The target is a protein from Halobaculum that contains a type IV restriction endonuclease Mrr domain, and the sequence here may be just one domain of it. The site combines a hydrophobic patch, a set of charged side chains and neighbouring loops. The binder is a nanobody of 114 residues.

Target sequence: MRHPADRLAALPDGKFAAFAERLGGIWPEFEAAASPATPDGTVEVSLTRDRPEGPPERAVVSLRREPVTAADVDEFAAFADERDLTFAVLATVDEVDPDATRRARAGPVDVYDGVGLVSLARDADVTLPAADGDDREHE

Starting design: QVQLQESGGGLVQAGGSLRLSCAASGSITSNDVMGWYRQAPGKQREFVAISRNGKITYAGSVKGRFTISRDNAKNTVYLQMNSLEPEDTAVYYCNVYNLFSDYWGQGTQVTVSA

The two are predicted to dock like this:
């Protein structure tokens, strides 16, 4: 039996990008826009929200298929700093290395693995992509 | 859940100084945005200062006069207010937010007399 995150990892690129767009629904107070996938298959979802008379909040959710390493966290932290992001989320439908989790805890990047991503989507009532007609266990 | 308790408000003469404190209960990280807003009677709440992960932003009207600082070990944010003017009279609110949650304190009154 496959975890729901495995189905996300198996999506064709177009459906993966469409799912990435829906992730904005996890944060309904934000306006979301997905960018085209990068050459390595990563999809970025930009989140913006106005605050009363303060600077606007800008965030990026970077969604990838591959595991997240500590080097990836450092690289995304540099990206967030360059764009002056309020929040930065690095998410994967796979695993986050333990070193990456420790690195993220000390810095400005939040990380989510596939299990965590499914939990966030479920809690926010964001629809996960349907299985391709397969009879699959949800757990 | 995070609960916020402001203190340090009061009455002060123009040109004077006050220091506001806001203690947060619960788990706060350096990546949470902590800051101060204020609301004068009959006006909209306005941004004063915020701090996130070492980055600090001030409203133009207070830059150079107010200083935000934070003690992560005590889950506390401070606002040092110098060179106070009557126009700074307001209820000052502590705010903590992240992508999921937005918490506000009950406010503390600051009154600057001419």
């Amino acid at each position: 039996m496959r975890h729901p995150a495995d189905r996300l990892a198996a999506l064709p690129d177009g459906k993966f990008a469409a799912f990435a767009e829906r992730l904005g629904g996890i944060w309904p107070e934000f306006e979301a826009a997905a960018s085209p996938a990068t050459p390595d298959g990563t999809v970025e979802v930009s989140l913006t929200r106005d605050r009363p008379e303060g600077p606007p909040e800008r965030a990026v959710v970077s969604l990838r298929r591959e595991p997240v390493t500590a080097a990836d966290v450092d690289e995304f932290a540099a990206f967030a700093d360059e764009r002056d992001l309020t929040f930065a989320v690095l998410a994967t439908v796979d695993e986050v290395d333990p070193d990456a989790t420790r690195r993220a805890r000390a810095g400005p990047v939040d990380v989510y693995d596939g299990v965590g991503l499914v939990s966030l989507a479920r809690d926010a009532d964001v629809t996960l992509p349907a299985a391709d007609g397969d009879d699959r266990e949800h757990e | 859940q995070v609960q916020l308790q402001e203190s340090g408000g009061g009455l002060v003469q123009a040109g004077g100084s006050l220091r506001l404190s806001c203690a947060a209960s619960g788990s706060i990280t350096s990546n949470d945005v902590m800051g101060w807003y204020r609301q004068a009677p009959g006006k909209q709440r306005e941004f004063v200062a915020i701090s996130r992960n070492g980055k600090i932003t001030y409203a133009g009207s207070v830059k150079g006069r107010f200083t935000i600082s934070r003690d992560n070990a005590k889950n506390t944010v401070y606002l040092q207010m110098n060179s106070l003017e009557p126009e700074d009279t307001a209820v000052y609110y502590c705010n903590v937010y992240n992508l999921f949650s937005d918490y506000w304190g009950q406010g503390t009154q600051v009154t600057v007399s001419a």

Numbering runs sequentially along each chain and follows no antibody scheme. All structures and binding outcomes here are computed predictions, with no measurements behind them. Each variant is built on the running best, initially the starting design, and compared with it.

The first variant is Y97K+D102Q, both in the binder's CDR3. Y97 lies against target R51, E57 and F87 and hydrogen-bonds to E57, while D102 forms a salt bridge with R51. Carrying these changes, the binder is predicted to attach far less firmly. No reliable pose emerges, and the pair is dropped. Removing an acid and adding a base beside the target's arginine probably sets up repulsion, though the two effects cannot be separated.

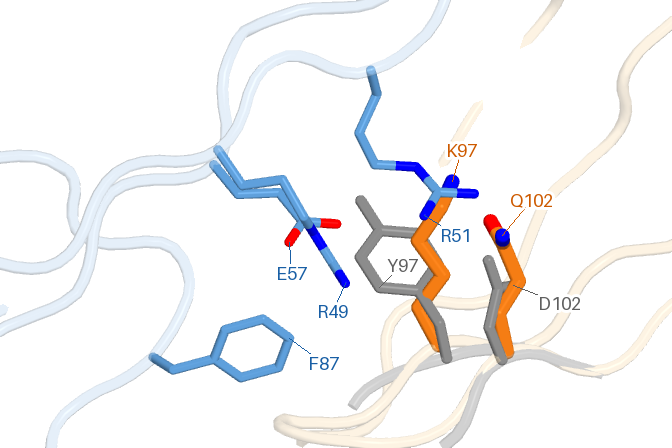
Y97K+D102Q overlaid on the earlier pose near target R49, R51, E57 and F87, with old side chains gray, new ones orange and target residues blue. Each close-up shows one of several predicted models, with close polar atoms joined by dashes; the text follows the consensus of the predictions, so the two can differ.

N31M+N53G alters CDR1 and CDR2. Binder N31 rests on target P108, and binder N53 only grazes G107 and P108. The binder bearing this pair is predicted to engage the target less tightly than the running best does. Its placement is uncertain, and it is set aside. Glycine may loosen CDR2, or methionine may suit the exposed target backbone poorly.

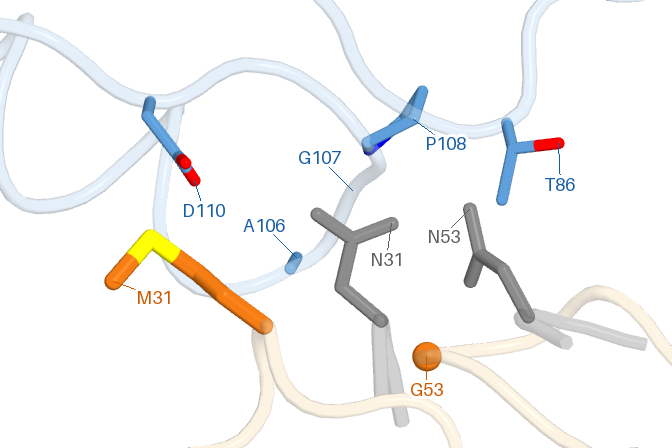
N31M+N53G beside target T86, A106, G107, P108 and D110.

N95W+Y97F replaces two polar CDR3 contacts, the hydrogen bonds from N95 to target R51 and from Y97 to target E57. For this variant, the model expects binding to fall steeply. It finds no dependable pose, and neither change is kept. Phenylalanine retains the ring without the hydroxyl and tryptophan adds bulk, so the charged target residues are plausibly crowded and left short of partners.

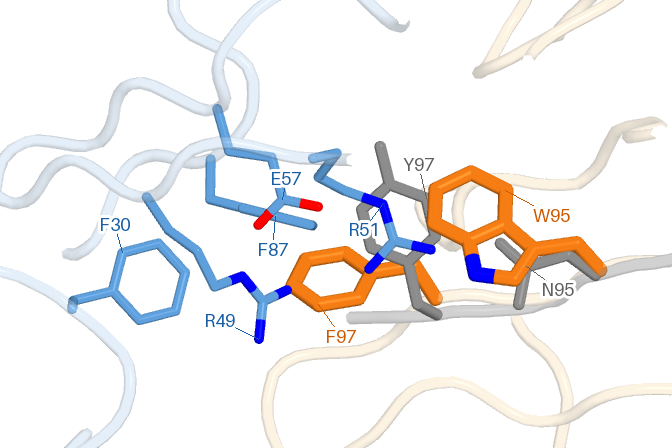
N95W+Y97F overlaid on the earlier pose near target F30, R49, R51, E57 and F87.

D102R reverses the charge of the CDR3 residue that pairs with target R51. Here the binder ends up binding much worse in the prediction, with no settled pose, so aspartate stays. Since this is a lone change, the loss belongs to position 102. The likely cause is that an attraction becomes a repulsion near target R49 and R51.

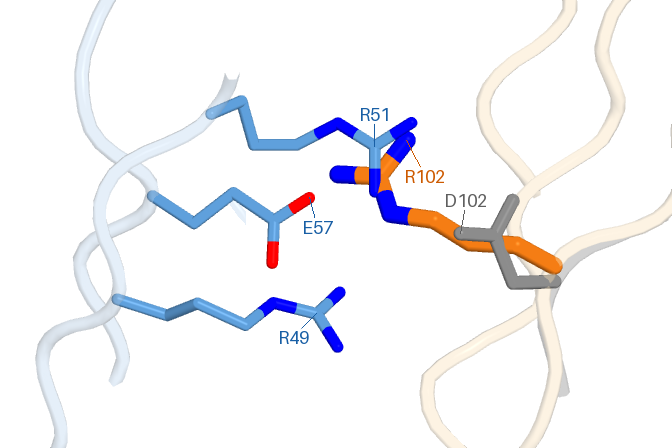
D102R overlaid on the earlier pose near target R49, R51 and E57.

L99F+D102S changes that same aspartate along with binder L99, which nestles among target W27, F30 and F87. Carrying both, the binder is expected to attach far less firmly. It cannot be placed with confidence and is discarded. Serine cannot make the salt bridge, which might be explanation enough, but phenylalanine may also be too large for the leucine's niche.

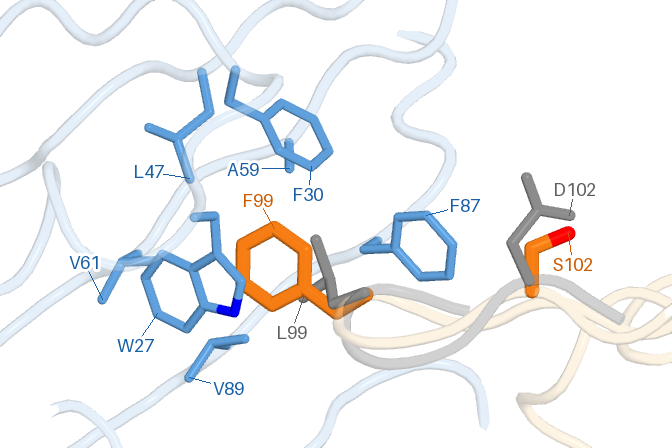
L99F+D102S, with target W27, F30, L47, A59, F87 and V89 drawn.

N53D+Y97L swaps the CDR2 asparagine at the edge of target G107 and P108, and the CDR3 tyrosine bonded to target E57. The binder bearing them engages the target much less tightly than the running best does, according to the model. The pose is unreliable and the starting design stands. Leucine offers E57 no hydrogen bond, and the new acid has no evident partner, so either could contribute.

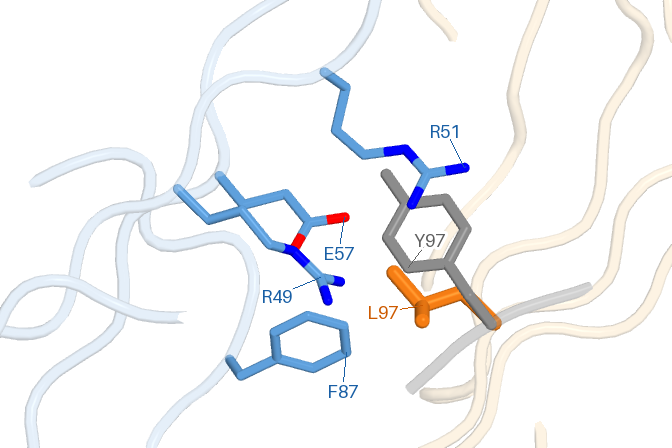
Y97L overlaid on the earlier pose near target R49, R51, E57 and F87.

N31R+F100W enlarges binder N31, which touches target P108, and binder F100, which lies on target W27 and L120. For this pair, the model expects binding to rise, and it becomes the running best. R31 hydrogen-bonds to the backbone of target A104, R105 and G107, packs against P108 and forms a salt bridge with D110. W100 keeps the phenylalanine's contacts and extends to target I26. Nearby, binder R52 trades a backbone hydrogen bond at target T86 for a salt bridge with D84. Arginine suits a cluster of backbone carbonyls and tryptophan covers more hydrophobic surface, so both may help.

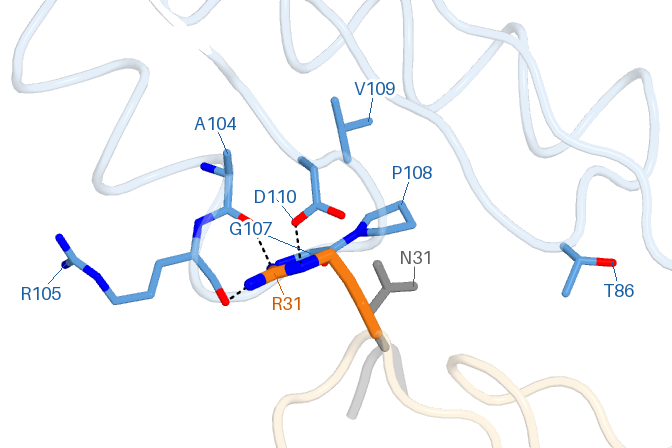
N31R beside target A104, R105, G107, P108, V109 and D110.

Y97S removes the CDR3 ring lying against target R51, E57 and F87, whose hydroxyl bonds to E57. With serine there, the binder ends up with better predicted binding, and the change is carried forward. S97 still hydrogen-bonds to E57 but gives up the packing. The useful feature thus appears to be the hydroxyl, with a small residue fitting more easily among the charged side chains.

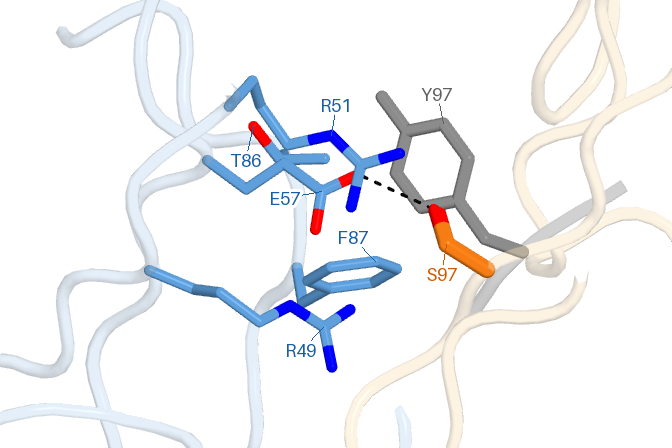
Y97S among target R49, R51, E57, T86 and F87.

R31N+S97Y restores two starting residues. Binder R31 currently contacts target A104, P108 and D110, and binder S97 bonds to target E57. Carrying these reversions, the binder is predicted to attach far less firmly, so both are rejected. N31 keeps P108 and hydrogen-bonds to D110 but loses the salt bridge and backbone bond, while Y97 regains its old packing. The renewed bulk at 97 probably contributes, and W100 alone cannot sustain the predicted gains.

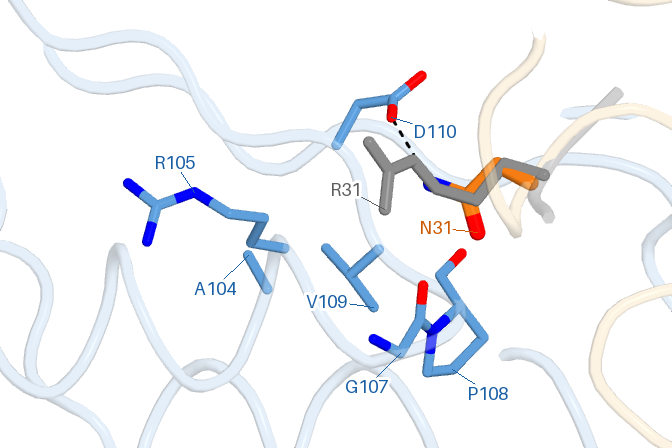
R31N beside target A104, R105, G107, P108, V109 and D110.

D102E lengthens the CDR3 acid that pairs with target R51. The binder bearing it is modelled to engage the target less tightly than the running best does, and aspartate is retained. The salt bridge survives, and binder Y37 even gains a hydrogen bond to R51, so the contacts do not explain the decline. The longer, more flexible side chain may cost more to hold in place.

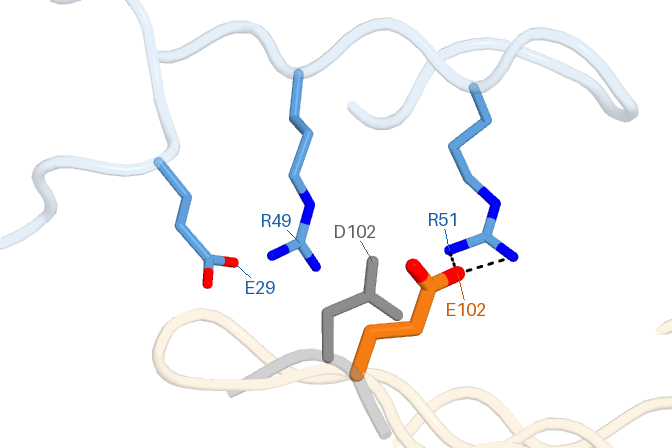
D102E near target E29, R49 and R51.

R31A+R52K changes both the CDR1 arginine that contacts target A104, P108 and D110 and the CDR2 arginine resting on target T86. For this combination, the model expects binding to hold roughly level, and the running best is unchanged. A31 merely brushes target F87. K52 keeps T86 and forms a salt bridge with D84, while binder framework residues Y37, E46 and F47 gain contacts with target P52 and E53. These gains may offset the loss, so R31 is not indispensable in every setting.

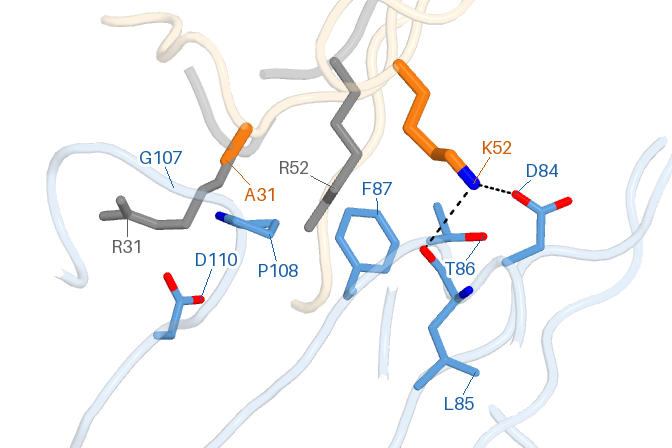
R31A+R52K near target D84, T86, F87, G107, P108 and D110.

N53D+N98Q alters binder N53, now resting on target P108, and binder N98 in CDR3, whose backbone hydrogen-bonds to target R49. The binder ends up with far worse computed binding and no trustworthy pose, so the pair is dropped. Glutamine could in principle keep a backbone bond. The cause may instead be a shift in CDR3 shape or an unpaired charge against the proline.

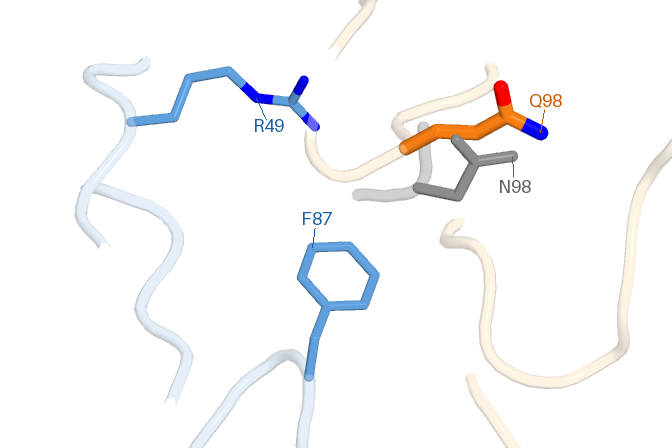
N98Q overlaid on the earlier pose near target R49 and F87.

N98I+L99I changes adjacent CDR3 residues, one bonded through its backbone to target R49 and the other seated among target W27, F30 and F87. Carrying the two isoleucines, the binder is expected to attach much less firmly. No clear pose is found, and neither is adopted. Isoleucine branches close to the backbone, which could distort the loop or spoil the fit at 99.

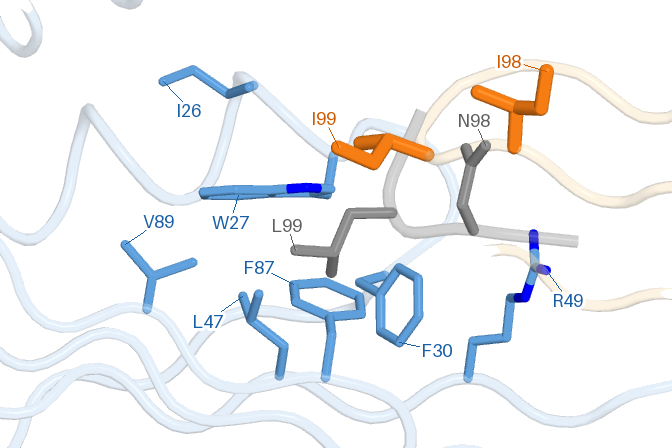
N98I+L99I near target I26, W27, F30, L47, R49, F87 and V89.

S97L replaces only the CDR3 serine that hydrogen-bonds to target E57. The binder bearing it is predicted to engage the target far less tightly than the running best does. It has no convincing pose, and serine stays. Tyrosine and serine both supply a hydroxyl here, whereas leucine probably buries the target's charged groups without offering them a partner.

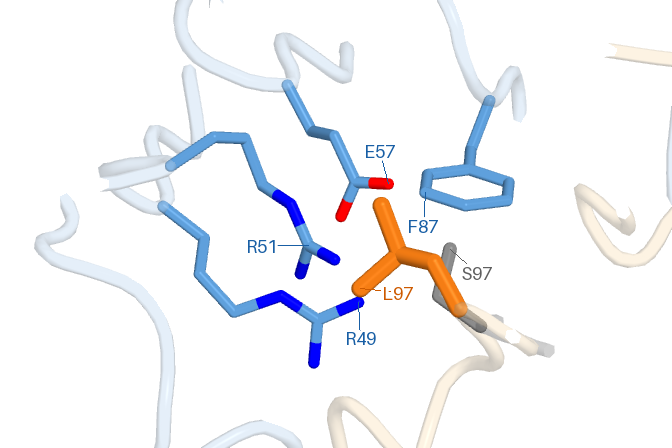
S97L overlaid on the earlier pose near target R49, R51, E57 and F87.

S30I+N53F changes binder S30 in CDR1, which just reaches target R105, and binder N53 in CDR2, which lies on target P108. For these changes, the model expects binding to rise, and both are carried forward. I30 packs against target A106 and G107, and F53 against G107 and P108. Binder R31 gains a hydrogen bond to the G107 backbone but loses its D110 salt bridge. Small residues and a proline leave a surface that nonpolar side chains can cover, which may explain the joint gain.

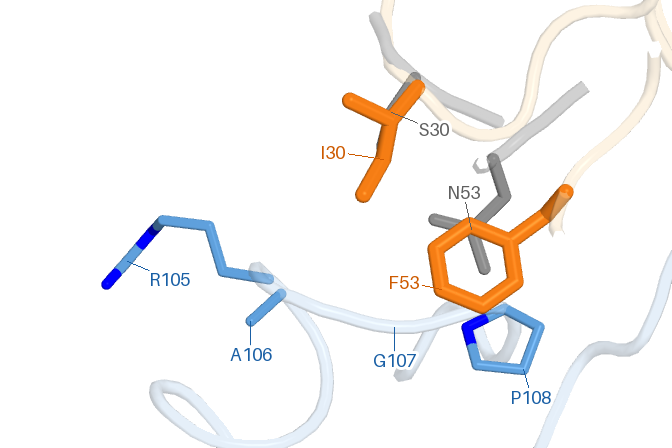
S30I+N53F beside target R105, A106, G107 and P108.

I28V+S101G trims binder I28 in CDR1, which has no stable target contact, and binder S101 in CDR3, which skims target R49. With this pair, the binder ends up binding better in the model and becomes the running best. V28 still makes no stable contact, and G101 only grazes target E29 and R49. However, binder S97 gains a hydrogen bond to R49, and binder D102 is no longer close to the like-charged E29. Glycine may let CDR3 settle more comfortably, though a contribution from valine cannot be excluded.

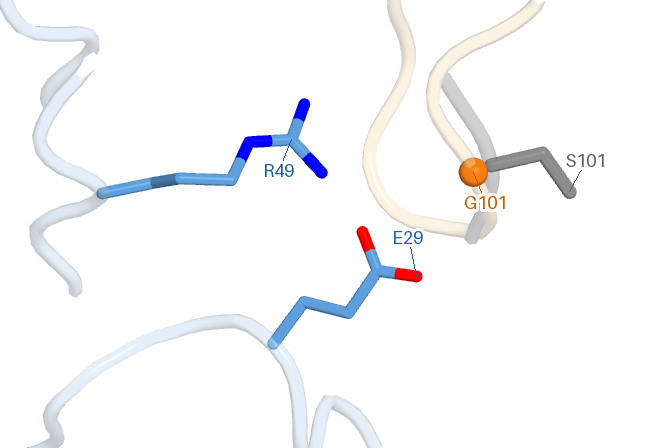
S101G near target E29 and R49.

R31W replaces the CDR1 arginine, which now bonds to the backbone of target A104, R105 and G107, packs against P108 and V109, and again pairs with D110. Carrying it, the binder is predicted to attach far less firmly, so arginine stays. W31 lies on target A106, G107 and P108 without those polar bonds, and binder I30 and F53 both lose contact with A106. Because alanine was tolerated alongside R52K, the ring's crowding of its neighbours probably matters as well as the missing bonds.

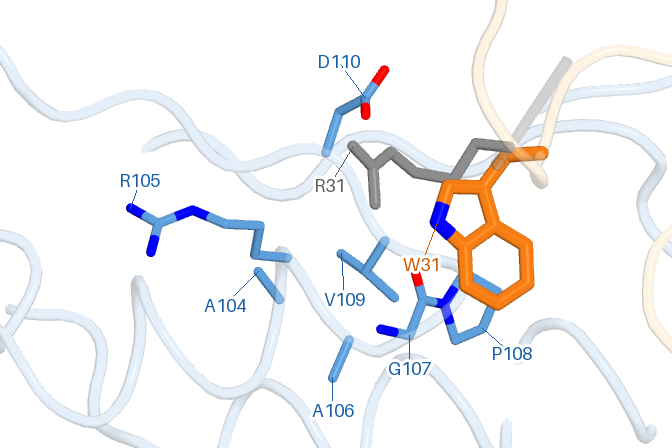
R31W beside target A104, R105, A106, G107, P108, V109 and D110.

The best design overall carries I28V+S30I+N31R+N53F+Y97S+F100W+S101G. Its predicted binding is far better than that of the starting design, and its interface is modelled with confidence.

Final design: QVQLQESGGGLVQAGGSLRLSCAASGSVTIRDVMGWYRQAPGKQREFVAISRFGKITYAGSVKGRFTISRDNAKNTVYLQMNSLEPEDTAVYYCNVSNLWGDYWGQGTQVTVSA

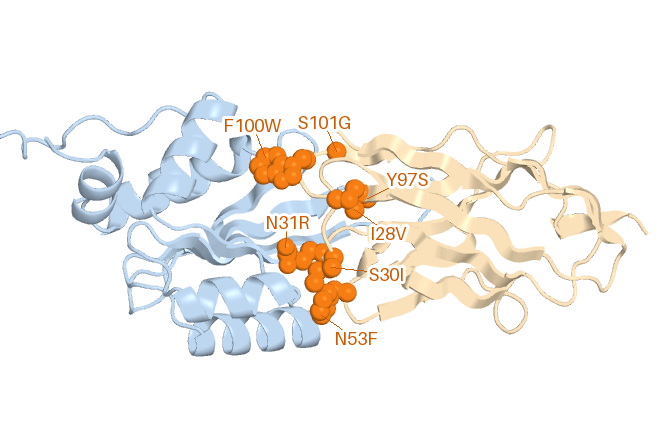
The final complex, with the target pale blue, the binder pale orange and side chains that differ from the start as orange spheres.

The predictions favor a CDR3 that matches both the polar and nonpolar parts of this site. Facing target R49, R51 and E57, they prefer a small hydroxyl residue at binder position 97 and aspartate at 102, the preferences best supported by single changes. Binder N95 and the backbone of N98 complete that network, with glycine at 101 possibly easing the fit. Leucine at 99 and tryptophan at 100 cover the hydrophobic patch formed by target I26, W27, F30, F87 and L120.

Along target A104 to D110, the predictions favor arginine at binder position 31, flanked by nonpolar residues at 30 and 53. Basic residues at binder 52 and 55 meet target D84, while framework Y37, R45 and F47 hold target R51 and the loop from E53 to P55, although those framework positions are never varied.

The models argue against leucine at binder 97, a positive or longer side chain at 102, and tryptophan at 31. Changes at 95, 98 and 99, and aspartate at 53, also fare badly, but they appear only in pairs, so their individual costs remain uncertain.